The target is a cupin domain-containing protein from a Chloroflexota bacterium.

Target sequence: MERITRIGDYLRTLAARVGLPMCGAGRTMEGTHRMEVVRAAEGETVESSTAEIFQGGHVWARRIAGGDTGRGDQMSFGIVQFAAGARTKLHRHTSDQLLYVVAGIGKVGAGGEEHVISAGDFIHIPAGEDHWHGAGDTGSPMSHITIMLDDAVSTVTE

Starting minibinder sequence: MRFRIQAVYTNATAAEVEGAGEKLRAALTPEQRERATIHVLPPDLGGDGILVLNLDADEEPDIDAEVFTVEGDVRIFFERLEN

Computed backbone of the complex, before any changes:
């Protein structure tokens, strides 16, 4: 990853530590086994606009909490912010994915269908289903929480 | 033609970002308001605030940058979009 500044043009995706998104590397094999409180101001928001999985604009991501054991026995939590115009490419995950829209107006698509989503909506995406999501062409930015298993692998399919 | 201005705020409160949105709306002419949408994404979960103007107009809008200014940092992105 190239050096990032406050005006920097590079971000890492929420899921990536080593290119393709797999990896809870960096924690012990025991992972998290106690209640954890992560304050809203903790963590680092990283611009991810240049990652392969994103297109159409600016994207920021922050890992919030959860496991990173790489064993697939814990959940991993993040937040992703899409500027207006931005979205993911079509892709799939090896884990189920849950999204919760925190703010704004976005879209999700799968199987040739699209749905407008907004704050308060939940989206369940089964493992293996090709899909995309983001702010898209709504004219609005959108932010959502994302939850997957901590060994999830993401594959861009377009 | 369609134009988009996005302002991204770091270290701003929700009230500051919402206030910038109100200043932006007040800075538009009535004709511009008829052809504009404004979206405010306040800072949530420690993320950045985002203010977006989408405007259909014949020429680039001339909006004073001070409209977007708050105590914290702001980055402003200007786009001309295909209609």
């Amino acid at each position: 990853m190239e050096r990032i500044t406050r005006i920097g043009d590079y971000l890492r995706t929420l899921a990536a530590r080593v290119g393709l998104p797999m990896c809870g590397a960096g924690r012990t094999m025991e992972g998290t086994h106690r209640m954890e409180v992560v304050r809203a101001a903790e963590g680092e928001t990283v611009e991810s606009s240049t990652a392969e999985i994103f297109q159409g604009g600016h994207v920021w991501a922050r890992r919030i909490a959860g496991g990173d054991t790489g064993r697939g026995d814990q959940m991993s939590f993040g937040i992703v912010q899409f500027a207006a115009g931005a979205r993911t490419k079509l892709h799939r995950h090896t884990s189920d994915q849950l999204l919760y829209v925190v703010a704004g107006i976005g879209k999700v698509g799968a199987g040739g269908e699209e749905h407008v989503i907004s704050a308060g909506d939940f989206i369940h995406i089964p493992a293996g289903e090709d899909h995309w999501h983001g702010a898209g062409d709504t004219g609005s930015p959108m932010s959502h929480i994302t939850i997957m298993l901590d060994d999830a692998v993401s594959t861009v399919t377009e | 033609m369609r134009f988009r201005i996005q302002a991204v705020y770091t270290n701003a409160t929700a009230a500051e970002v919402e206030g910038a949105g109100e200043k932006l709306r007040a800075a538009l002419t009535p004709e511009q308001r008829e052809r504009a949408t404004i979206h405010v994404l306040p800072p949530d979960l420690g993320g950045d605030g985002i203010l977006v103007l989408n405007l259909d107009a014949d020429e680039e809008p001339d909006i004073d940058a001070e409209v977007f200014t708050v105590e914290g940092d702001v980055r402003i992105f200007f786009e001309r979009l295909e209609n």

All structures and outcomes here are computed predictions, and none has been tested by experiment.

## Round 1: positions 41 and 44

The L41->M and D44->V substitutions seem to help predicted binding greatly. On the binder's second strand, M41 keeps leucine's contacts with target A103, P141 and M142 and adds S143. In the following loop, D44 only grazed target V102, whereas valine packs against it, plausibly a better match for a nonpolar surface. Both carry forward in the running best.

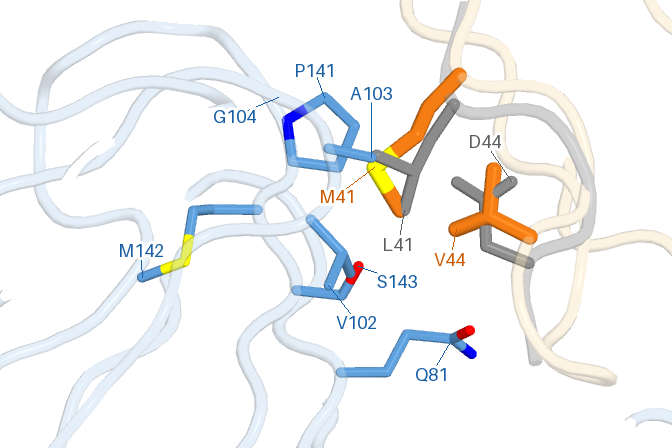
L41->M and D44->V, with old side chains gray, new ones orange, and target residues including V102, A103 and P141 blue. Here and below, any dashes link polar atoms that lie close in one sampled model; a bond that most other predictions lack is treated as absent in the text.

## Round 2: positions 52 and 54

With V52->N and N54->S, the running best becomes a far weaker predicted binder. On the third strand, V52 lay against target A84 and P141, and N54 hydrogen-bonded to the target's G139 backbone. The variant has no reliable pose, but a polar amide may suit that nonpolar spot poorly, and serine may fall short of G139.

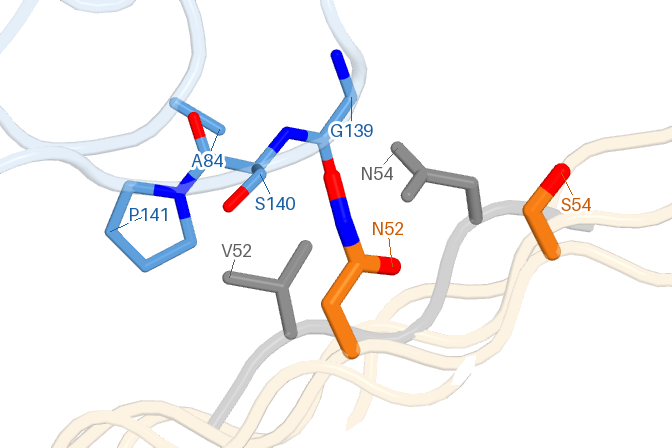
V52->N and N54->S beside target A84, G139 and P141.

## Round 3: positions 52 and 77

Were the binder to take on V52->I and F77->T, the expected result would be a large loss of binding. Isoleucine adds bulk beside target A84 and P141, while threonine removes the fourth-strand ring that rested on target H58. The complex cannot be modelled with confidence, and either substitution could be responsible.

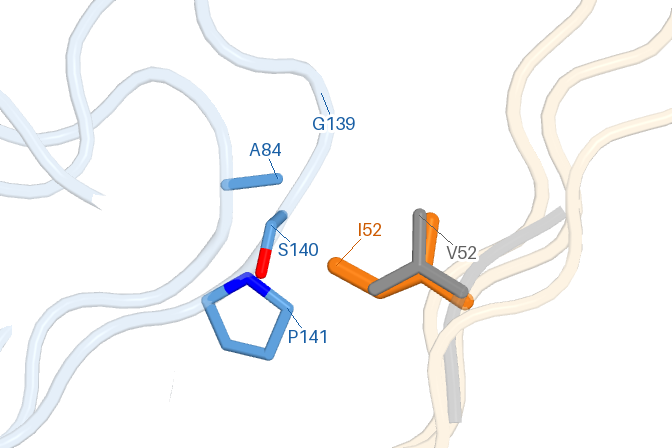
V52->I near target A84 and P141.

## Round 4: positions 44 and 77

The V44->F and F77->N pair seems to hurt modelled binding. F44 reaches target I79 as well as V102, but N77 gives up the contact with target H58, and the binder shifts. The lost ring or the bulkier loop may outweigh the added packing.

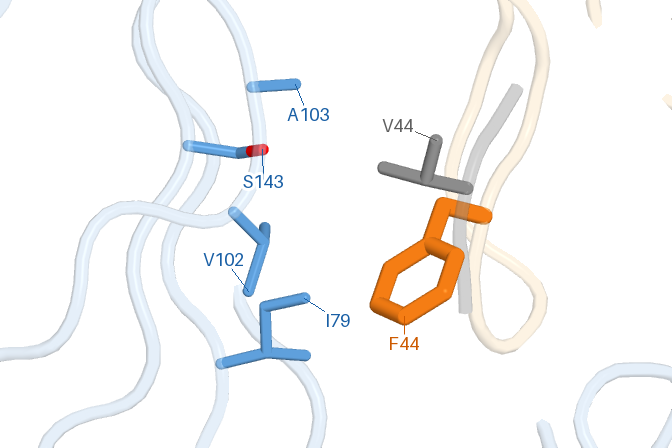
V44->F with target I79 and V102.

## Round 5: positions 75 and 77

The variant carrying R75->M and F77->Y is predicted to bind about as well as the running best, which stays unchanged. Tyrosine keeps an aromatic ring on target H58. Methionine loses the salt bridge to target E47 and finds no lasting partner, suggesting that this charge pair is dispensable.

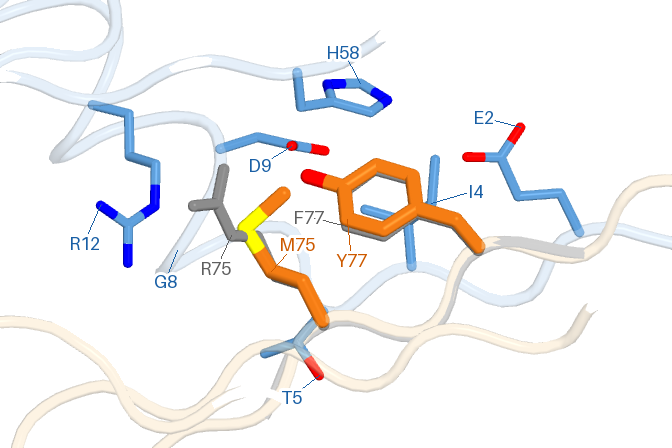
F77->Y and R75->M, with the old binder laid onto the new pose, and target residues including D9, R12 and H58.

## Round 6: positions 45 and 54

Adopting L45->I and N54->D would bring a large loss of predicted binding. Loop residue L45 nestled against target I79, V102 and I145, its backbone hydrogen-bonded to R62. Isoleucine, which branches closer to the backbone, retains only V102. D54 loses the bond to target G139, perhaps because aspartate lacks asparagine's donor group.

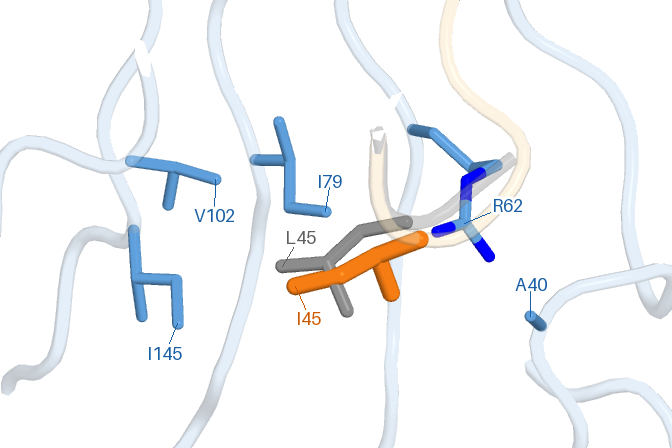
L45->I among target R62, I79, V102 and I145.

## Round 7: positions 45 and 77

Together, L45->D and F77->L seem to hurt badly in the prediction. No dependable pose emerges, so only the old contacts offer clues. Aspartate would bring a charge to the hydrophobic patch of target I79, V102 and I145, which is probably costly, and leucine removes the ring beside target H58.

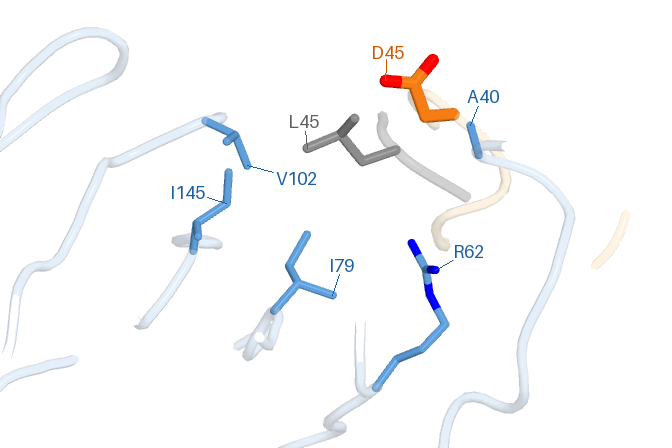
L45->D laid onto the earlier design's pose, near target I79, V102 and I145.

## Round 8: positions 41 and 75

As a variant of the running best, M41->F with R75->M is a weaker predicted binder. F41 keeps methionine's partners and adds target Q81 and G104, while M75 trades the bridge to target E47 for a brush with W60. Since M75 was tolerated in round 5, the rigid ring at 41 is the likelier cause, despite its wider contact.

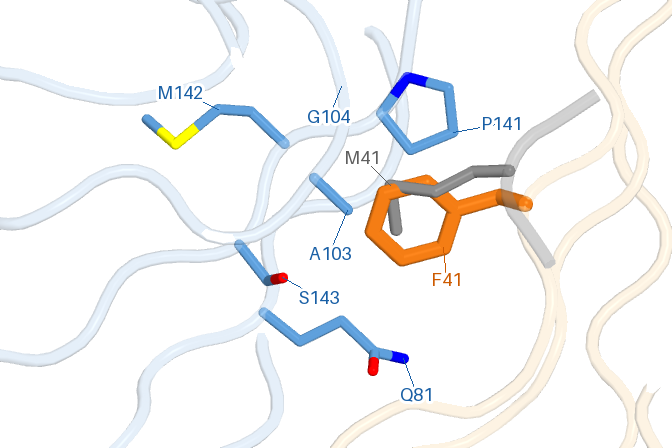
M41->F with target Q81, A103, G104 and P141.

## Round 9: positions 39 and 46

Were H39->R and G46->I introduced, computed binding would drop sharply. On the second strand, R39 touches target S140 just as histidine did. G46 only skimmed target A40, T45 and R62, whereas isoleucine presses on R62, and the pose moves. The loop may need glycine's small size or backbone freedom.

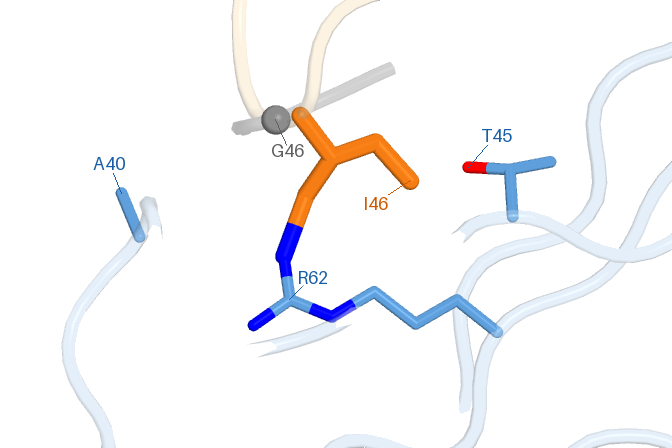
G46->I beside target A40, T45 and R62.

## Round 10: positions 48 and 75

The D48->N and R75->W substitutions appear to help predicted binding, and both enter the running best. Loop residue N48 keeps its backbone hydrogen bond to target Q81 and adds one from its side chain, and binder M41 now meets Q81 too. W75 loses the bridge to target E47 and makes no stable contact, so the amide is the more plausible contributor.

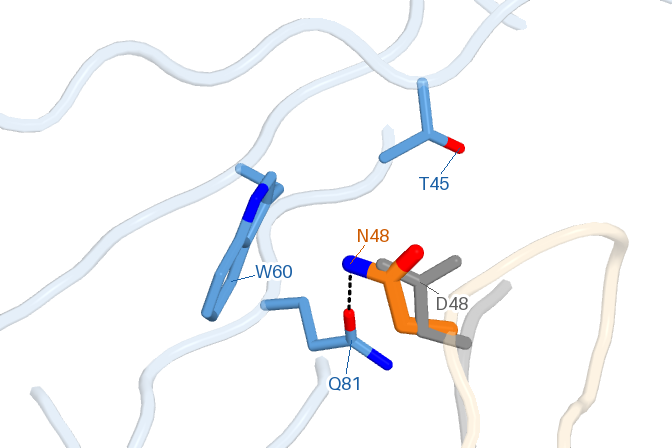
D48->N with target T45, W60 and Q81.

## Round 11: positions 48 and 50

With N48->S and I50->T, the design is a much weaker binder in the prediction. S48 holds target Q81 through the binder's backbone alone. On the third strand, T50 still touches target P141 but loses isoleucine's contact with Q81. Both smaller side chains thus retreat from the same glutamine, which may explain the drop.

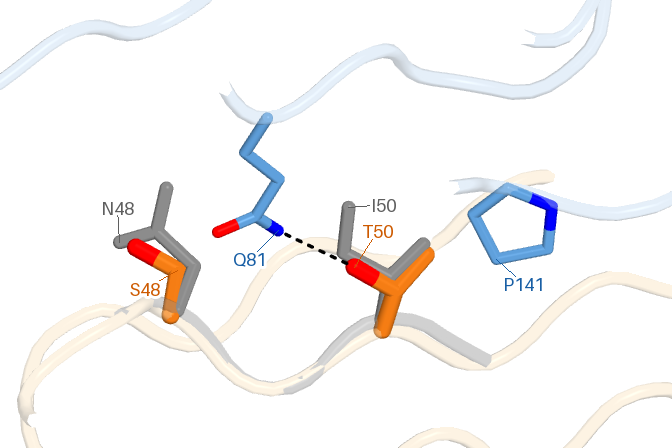
I50->T and N48->S near target Q81 and P141, with the old binder laid onto the new pose.

## Round 12: positions 50 and 75

Taking on I50->F and W75->R gives an improvement in expected binding, and the pair is carried forward. F50 keeps target Q81 and P141 and extends to W60 and A83, apparently filling space that isoleucine left open. R75 restores the salt bridge to target E47, so the credit may be shared. Nearby, binder M41 and V52 let go of target Q81 and A84, respectively.

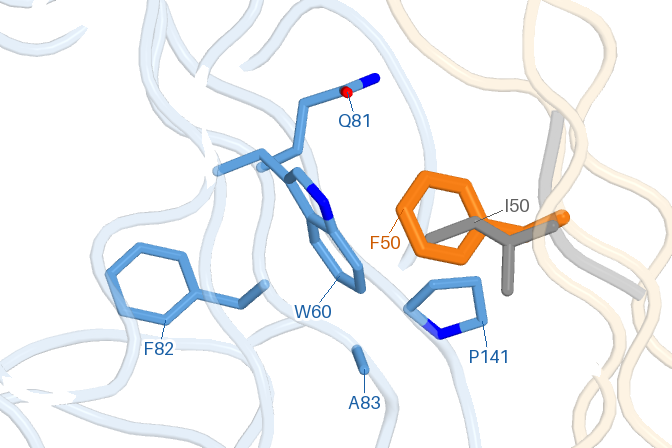
I50->F among target W60, Q81, A83 and P141.

## Round 13: positions 52 and 54

The V52->I and N54->S combination seems to weaken computed binding. I52 touches target P141 as valine did, gaining no partner. S54 drops the hydrogen bond to target G139, and binder M41 loses target M142. The missing bond is a reasonable suspect, although isoleucine also featured in round 3's decline.

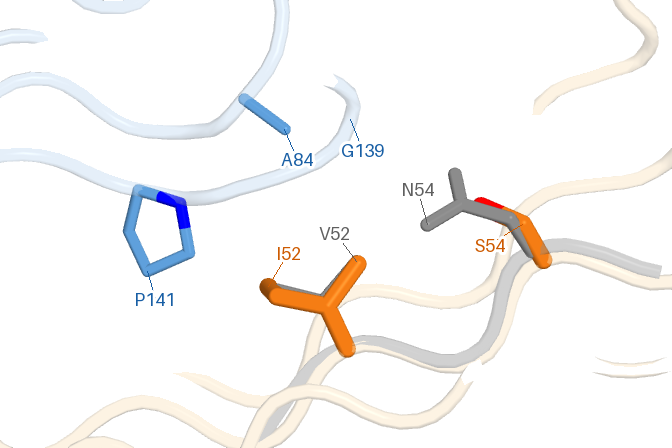
V52->I and N54->S with target A84, G139 and P141.

## Round 14: positions 41 and 75

The M41->W and R75->K variant is modelled as a weaker binder than the running best. Lysine preserves the bridge to target E47. Tryptophan keeps target P141, gains G104 and hydrogen-bonds to S140, but leaves A103 and M142. As in round 8, a flexible chain seems to fit here better than a ring.

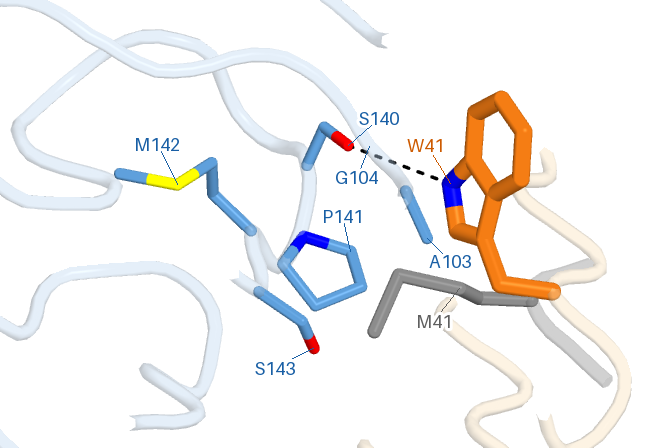
M41->W with target A103, G104, S140, P141 and M142.

## Round 15: positions 6 and 75

Were the binder to accept Q6->P and R75->Y, predicted binding would fall steeply. On the first strand, Q6 and R4 both hydrogen-bonded to the backbone of target A84. Both bonds vanish, the pose shifts, and Y75 makes no bridge to target E47. That bridge has been expendable before, which points to proline, a poor strand residue with no donor group.

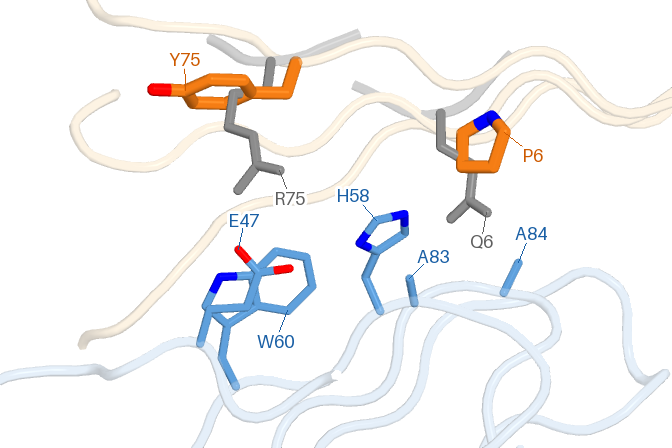
R75->Y and Q6->P with target E47, H58 and A84.

## Round 16: positions 45 and 47

The L45->F and G47->Y substitutions seem to hurt predicted binding. F45 touches target V102 but gives up I79, I145 and the backbone bond to R62. Y47 leans on target R62 and I79, where glycine made little contact with anything, yet this apparently cannot replace leucine's fit.

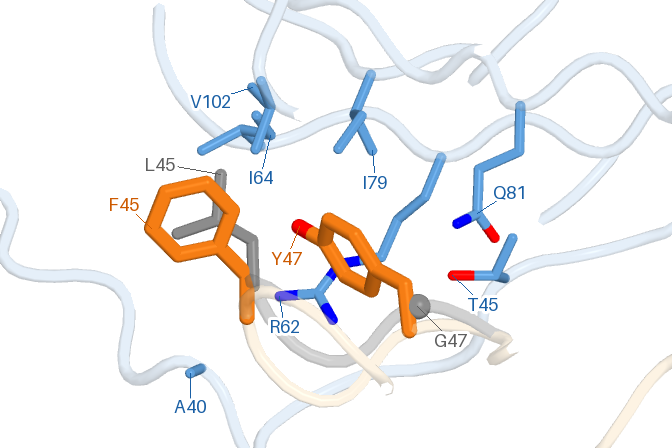
L45->F and G47->Y near target R62, I79 and V102.

## What the target wants

The best design overall comes from round 12. It differs from the start by L41->M, D44->V, D48->N and I50->F, and is predicted to bind far better, with a confidently modelled interface.

Final sequence: MRFRIQAVYTNATAAEVEGAGEKLRAALTPEQRERATIHVMPPVLGGNGFLVLNLDADEEPDIDAEVFTVEGDVRIFFERLEN

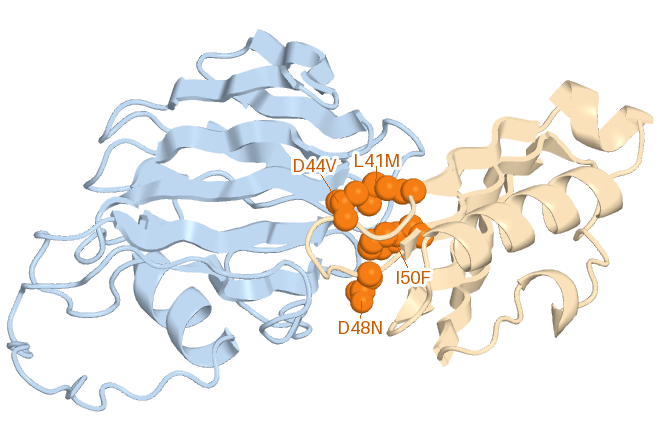
The final complex, target pale blue and binder pale orange, with side chains that differ from the start as orange spheres.

The predictions favor nonpolar side chains of particular shapes: flexible M41 on target A103, P141 and M142, V44 on target V102, L45 on target I79 and I145, and compact V52 on target P141. Aromatic rings suit binder position 50, between target W60 and P141, and position 77, against target H58.

They also favor amides that hydrogen-bond to the target, with binder Q6, N48 and N54 engaging A84, Q81 and G139, respectively. Binder R4 also bonds to target A84, and G46 pairs its backbone with that of target A40. The salt bridge from binder R75 appears optional.

The predictions disfavor rings at binder position 41, proline at 6, bulk at 46, the tested replacements for L45 and N54, and small polar residues at 50, 52 or 77. Because the substitutions all came in pairs, each of these preferences remains an inference.